A small alanine in a target loop sits at the heart of this site, with the nanobody's aromatic side chains against it and lysines on either side. The target is an Alba-like domain-containing DNA/RNA-binding protein from Naegleria. All structures and binding effects here are computed predictions, and none has been measured.

Target sequence: MSTSSNVPQGKQDDNKIQVSATKQSLSFYVYLSKKFLKNNEEIELSGLGSAINTVVSCAEILKNQKLATISKIQTSTVPVSSKNEQSFQKAKIQIYLKKTAGFDAIIQKQEEEQEERKKQKEQK

Starting nanobody: EVQLVESGGGQVETGGSLRLSCQASGSISSILQTAWFRQRPGKEREFVATILSSDGSTTYGSSVKGRFTISRDNAKSTVYLQMNSLKPEDTAVYYCYADYVSGRSWGQGTQVTVSS

Here is the predicted structure of the unmutated complex.
């Protein structure tokens, strides 16, 4: 995005999620994906090596909940540096997810159901 | 690019039925979902129903669930909205919407009027 100031806009990072197999849970990435889809028509999930499993699982959860559709899948092999100064090749996946027309309705229903369960727990 | 043409709007009495049609043309193989939205007088455009191209699954807005049915005829490249048990609050301009790989398109809208 072109601006007249030197301050970078963070808007581009609000639609891209780099998944780590070790830093956060699958449920965290599902939550973050829903949060980003609230403000974006499309998001990108990406991951290297063992993180690919989490990327695919996250995308499938969003599809099964009817929150998003997959618009594109890209695969590649990228070099990564090692401490032995040898370059390793790691598999990479990028999955692009477009928000469904029913996204807001489904999210609102999920949030209402969560609030009702929270109220029932607090009464017990 | 995808073009959408709605038809089937009109006037109907409370409790009646109406079927809207949305015919798609152009890059129709790239469509990810087709949906209906409506804009009631003085209100913002609201979601009515969608059907996903991938598996044909459907989702409905709460105010129309159980009364409206979205369906697809692939041979005619047409998506339908069957509206049953119509109420005066269903009066609106109904818009067809398609989301596809490289963009999105809206139809021109068709007026539905439900009289008391």
């Amino acid at each position: 995005m072109s601006t007249s100031s030197n301050v970078p806009q963070g808007k581009q990072d609000d639609n891209k999620i780099q998944v780590s197999a070790t830093k956060q849970s699958l449920s965290f990435y599902v939550y973050l994906s829903k949060k980003f889809l609230k403000n974006n028509e499309e998001i990108e999930l990406s991951g290297l090596g063992s993180a690919i499993n989490t990327v695919v699982s996250c995308a499938e959860i969003l599809k099964n909940q009817k929150l998003a559709t997959i618009s594109k899948i890209q695969t590649s092999t990228v070099p990564v540096s090692s401490k032995n100064e040898q370059s390793f090749q790691k598999a990479k996946i990028q999955i692009y997810l477009k928000k469904t027309a029913g996204f807001d309705a489904i999210i609102q229903k999920q949030e209402e159901e969560q609030e009702e369960r929270k109220k029932q727990k607090e009464q017990k | 690019e995808v073009q959408l043409v709605e038809s089937g709007g009109g006037q109907v009495e409370t409790g009646g039925s109406l079927r809207l049609s949305c015919q798609a043309s152009g890059s129709i193989s790239s469509i990810l979902q087709t949906a209906w939205f409506r804009q009631r007088p003085g209100k913002e455009r609201e979601f009515v129903a969608t059907i996903l191209s991938s598996d044909g699954s459907t989702t409905y807005g709460s105010s129309v669930k159980g009364r409206f049915t979205i369906s697809r005829d692939n041979a005619k490249s047409t998506v339908y909205l069957q509206m049953n048990s119509l109420k005066p609050e269903d009066t609106a301009v109904y818009y067809c919407y398609a989301d596809y790989v490289s963009g999105r398109s809206w139809g021109q809208g068709t007026q539905v009027t439900v009289s008391s």

Numbering is sequential along each chain, not Kabat or IMGT, and mutations are always on the nanobody. That alanine is target A101, contacted by the nanobody's Q33, F37 and F47. The starting design is the current lead until a variant beats it.

R104Q removes a CDR3 arginine that forms a salt bridge with target E41. The modelled interface deteriorates, and no reliable pose emerges. Glutamine has no charge, so the starting design may depend on that ion pair.

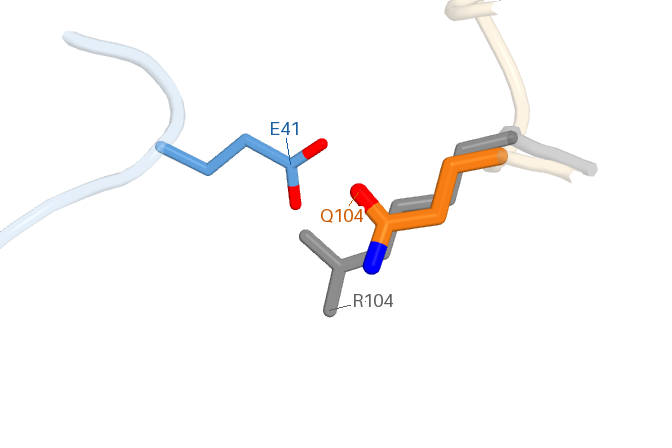
R104Q near target E41, with the old side chain in gray, the new one in orange and target residues in blue. In every panel, a dashed line is a polar contact in that particular model; the text counts only contacts that most of the models share.

L32F changes a CDR1 leucine resting against target S71 and K98. The modelled interface deteriorates, leaving the binder's placement uncertain. A rigid ring may fit this strand surface less easily in the starting arrangement.

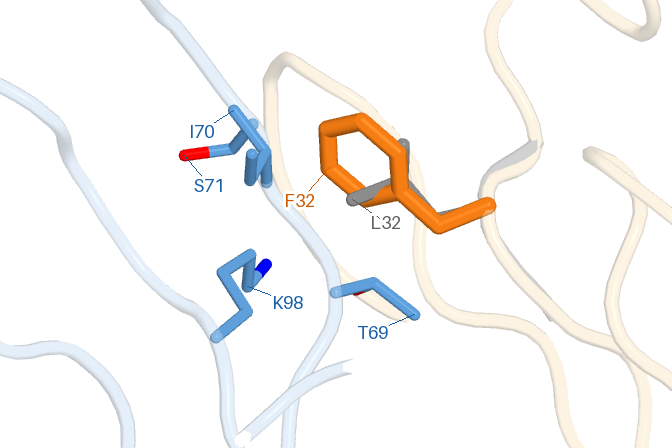
L32F overlaid on the earlier pose, by target T69, I70, S71 and K98.

L32F/R104Q combines them, altering both the contact with target S71 and K98 and the bridge to E41. Again the modelled interface deteriorates without a dependable pose. Neither mutation rescues the other.

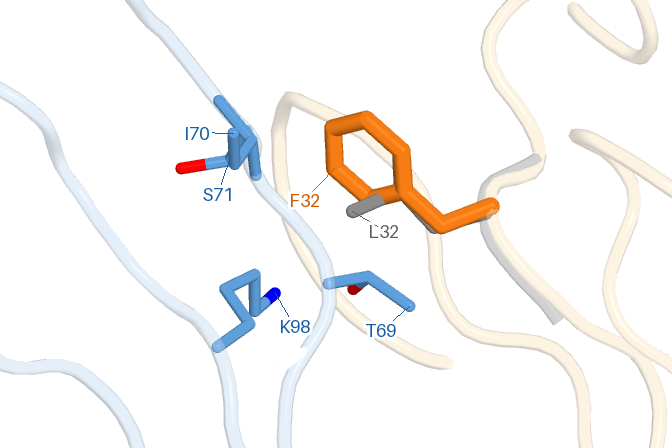
L32F from the double variant, overlaid on the earlier pose by target T69, I70, S71 and K98.

V101L/R104Q enlarges a CDR3 valine that grazes target S71 and K98, and removes the arginine paired with E41. The modelled interface deteriorates and no clear pose is found. R104Q alone does the same, so this says little about leucine.

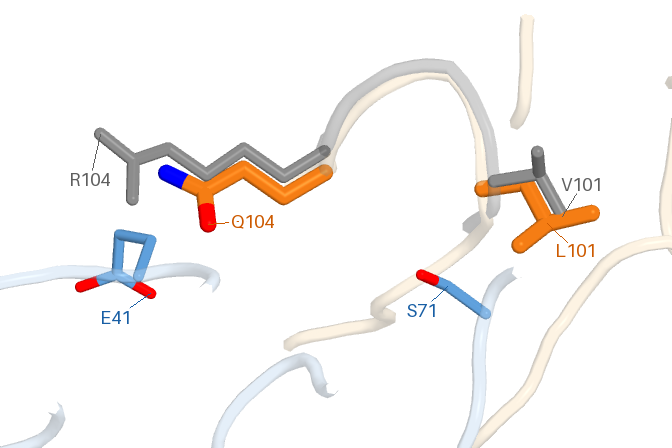
V101L/R104Q with target E41 and S71.

L32D/D99E puts an acid in place of the leucine against target S71 and K98, and lengthens the CDR3 aspartate salt-bridged to K98. The result is a deterioration in the modelled interface, with no settled pose. Partly burying a carboxylate could be costly, but the mutations can't be separated.

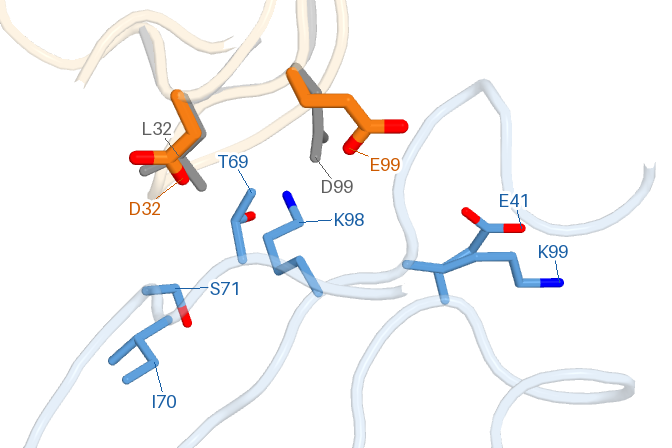
L32D/D99E overlaid on the earlier pose, near target E41, S71 and K98.

L32T/Y97V shrinks the same leucine and a CDR3 tyrosine that lightly touches target A101. The modelled interface deteriorates, and the docking is unreliable. Lost nonpolar surface at either position might explain it.

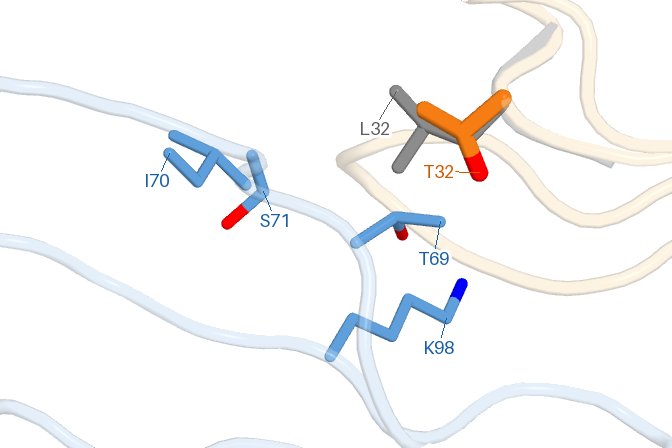
L32T with target T69, I70, S71 and K98.

A35L/L52R enlarges a CDR1 alanine just reaching target A101 and replaces the CDR2 leucine lying on T69. Here the modelled interface deteriorates, with no trustworthy pose. Leucine may crowd the target loop, or arginine may be repelled by target K66.

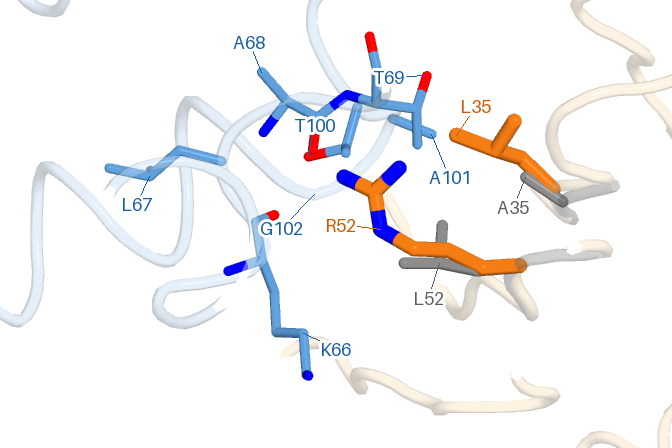
A35L/L52R overlaid on the earlier pose, near target K66, T69 and A101.

D99S removes the aspartate that lies against target K98 and pairs with its charge. The modelled interface improves, making this the current lead. Serine only brushes K98, but the binder's V101 gains a backbone hydrogen bond to it and L32 reaches target T69. Meanwhile F47 loses target A105 and L52 loses T69. A smaller, neutral residue probably lets the loops resettle in a way that outweighs the salt bridge.

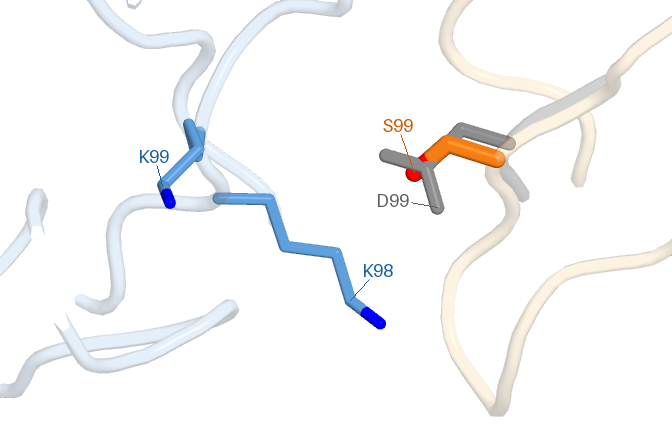
D99S beside target K98 and K99.

L32F now goes onto the D99S lead, where the leucine contacts target T69, S71 and K98. The modelled interface deteriorates. Phenylalanine keeps S71 and K98 but loses T69, and the backbone bond from the binder's V101 disappears, suggesting that the ring disturbs this particular arrangement.

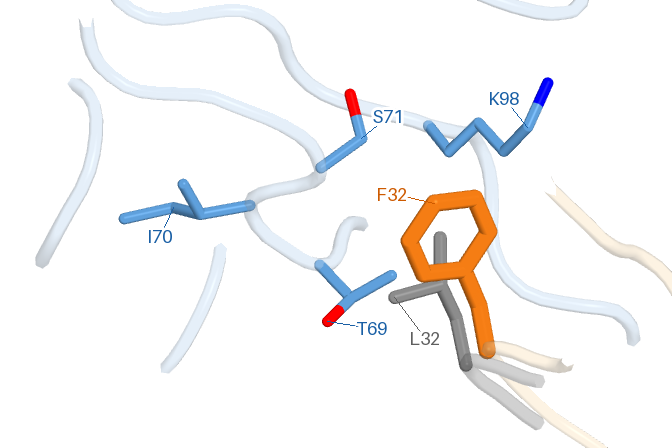
L32F with target T69, I70, S71 and K98.

L52F/R104Q changes a leucine now just skimming target T100, along with the arginine bridged to E41. With this pair the modelled interface improves, and both join the current lead. F52 lies against target K66, T69 and T100, while Q104 grazes K98 and the binder's V101 loses its backbone bond. The ring's broader packing is a plausible cause, though neither mutation is tested alone on this lead. The E41 bridge is evidently dispensable in this setting.

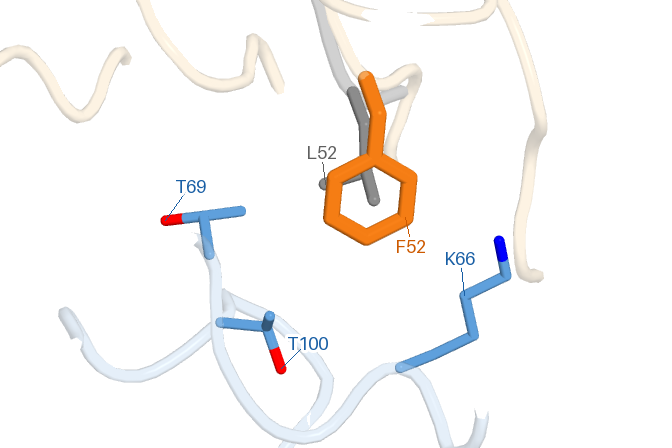
L52F with target K66, T69 and T100.

V101L, on its own, extends the valine at the edge of target S71 and K98. The modelled interface is essentially unchanged, so valine stays. Leucine settles against S71, but that contact apparently adds little.

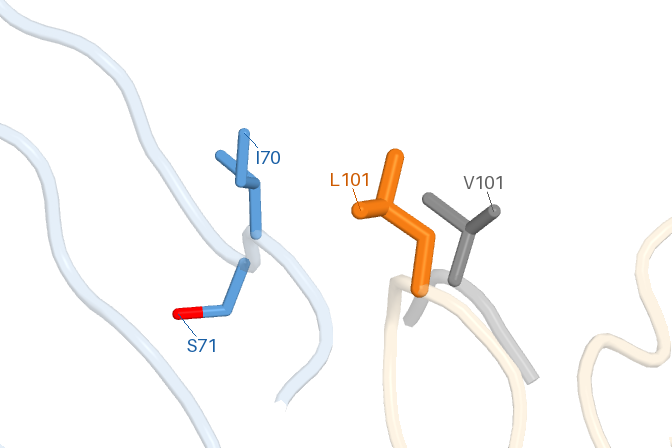
V101L by target I70 and S71, with the old binder overlaid on the new pose.

A35Y/S99E replaces two small residues that only skim target A101 and K98, respectively. The modelled interface deteriorates sharply, and no credible pose remains. Tyrosine may not fit against the loop, and glutamate brings back bulk and charge where removing them helped. Either could be responsible.

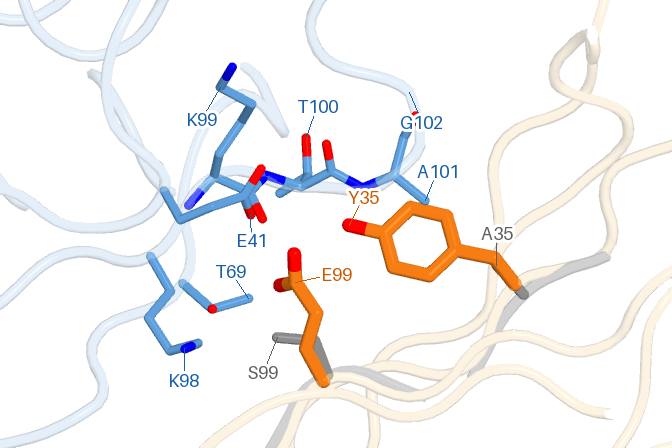
A35Y/S99E overlaid on the earlier pose, near target K98 and A101.

A35H/T50N alters that alanine and a CDR2 threonine, both in light contact with target A101. A large deterioration of the modelled interface follows, with the pose undetermined. Larger polar groups may find neither room nor hydrogen-bond partners over a methyl side chain.

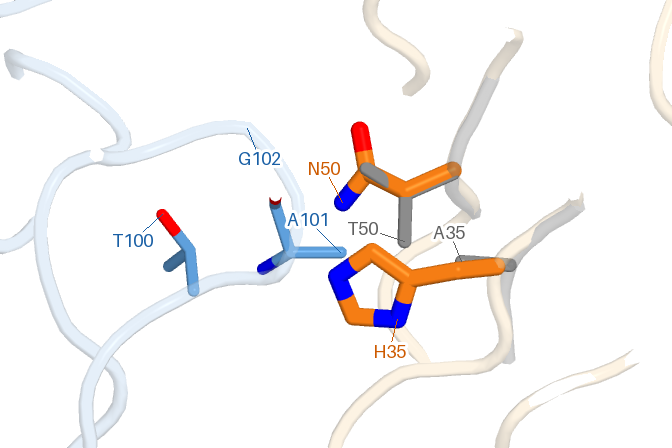
A35H/T50N overlaid on the earlier pose, by target T100, A101 and G102.

T50F/S57W puts aromatic rings in place of the threonine near target A101 and a CDR2 serine hydrogen-bonded to K66. The modelled interface deteriorates severely, without a convincing pose. Crowding at the loop, loss of the lysine's polar partner, or both could account for it.

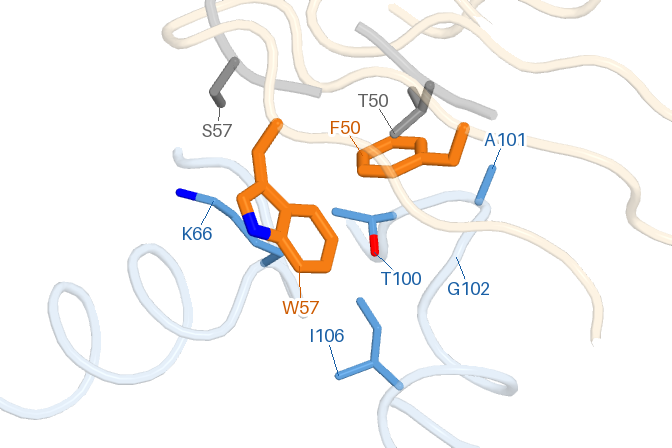
T50F/S57W with target K66, T100, A101, G102 and I106.

L32F is applied to the lead carrying F52, where the leucine touches target T69 and S71. The modelled interface holds about level, and leucine is kept. The ring contacts only T69. Position 32 no longer leans on target K98 in this lead, which may be why the ring is tolerated.

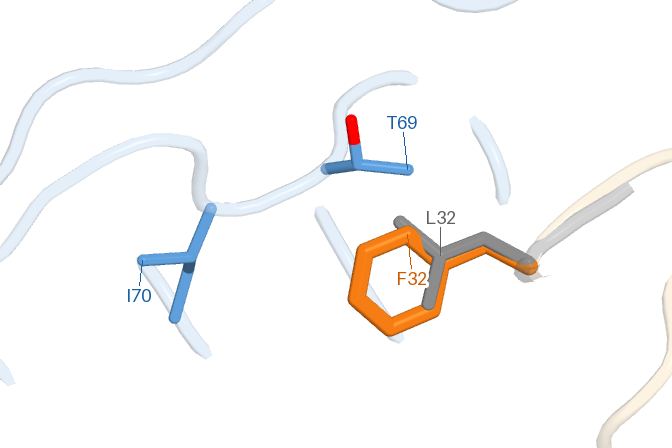
L32F by target T69 and I70, with the old binder overlaid on the new pose.

S57D/S99A changes the serine bonded to target K66 and the serine brushing K98. The modelled interface improves, and this variant becomes the current lead. D57 forms salt bridges with target K66 and K109, A99 has no lasting contact, and the binder's Q33 loses target T100. A carboxylate between two lysines is an attractive explanation, although alanine's share isn't isolated.

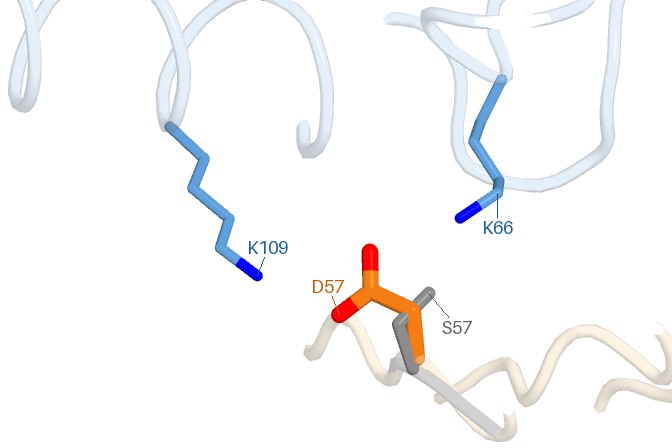
S57D with target K66 and K109, the old binder overlaid on the new pose.

D57L/Y97H replaces that bridging aspartate and the tyrosine now resting on target A101. The modelled interface deteriorates markedly. L57 only grazes K66, and H97 makes no persistent contact. The binder's S54 gains a hydrogen bond to K66, but F47 loses target A105, and the hydrogen bonds from T58's backbone to K109 and from Q104 to K98 vanish. Lost charge pairing and lost packing probably both contribute.

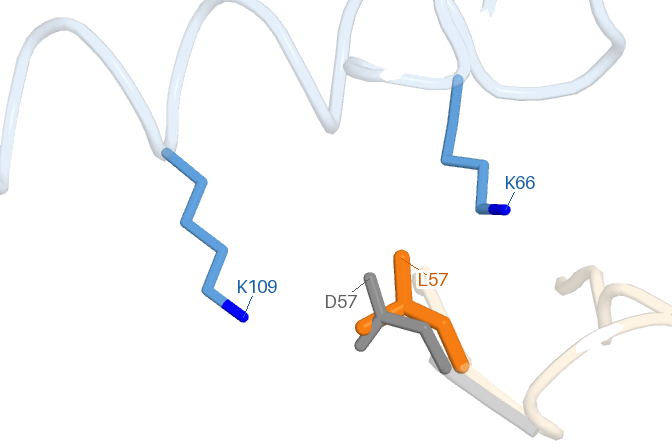
D57L with target K66 and K109.

The best design overall carries L52F/S57D/D99A/R104Q. Its modelled interface is greatly improved over the start, though predicted with only moderate confidence.

Final nanobody: EVQLVESGGGQVETGGSLRLSCQASGSISSILQTAWFRQRPGKEREFVATIFSSDGDTTYGSSVKGRFTISRDNAKSTVYLQMNSLKPEDTAVYYCYAAYVSGQSWGQGTQVTVSS

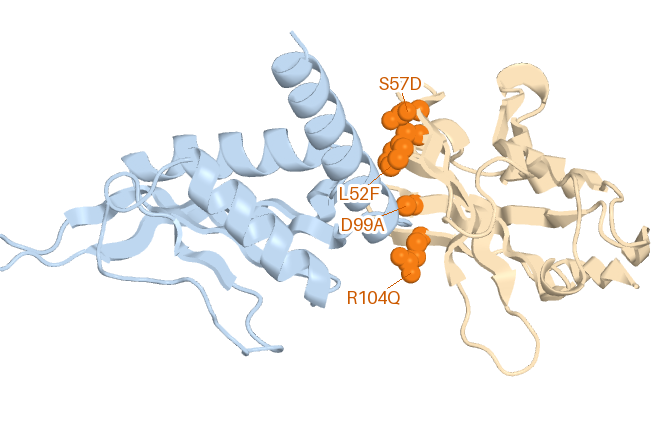
The final complex, with the target in pale blue, the binder in pale orange and side chains that differ from the start as orange spheres.

The predictions favor aromatic cover around target A101, supplied by the binder's F37, F47 and Y97, with Q33 hydrogen-bonding to the target backbone. Nearby positions 35 and 50 are best left small, since every variant enlarging them fares worse, though always alongside another mutation. In CDR2, the models favor F52 against target K66, T100 and I106, and T59 against the helix at A105 and I106. The target's K66/K109 pair suits acids: D55 and D57 both engage K66, while D57 and the backbone of T58 reach K109.

Near target K98, the predicted preference is a small, neutral residue at binder position 99, with Q104 able to supply a hydrogen bond. Leucine remains the safest choice at 32, against target T69. On these predictions, avoid bulk beside the A101 loop, hydrophobic replacements at 57, and assuming that every target lysine needs an acid opposite it.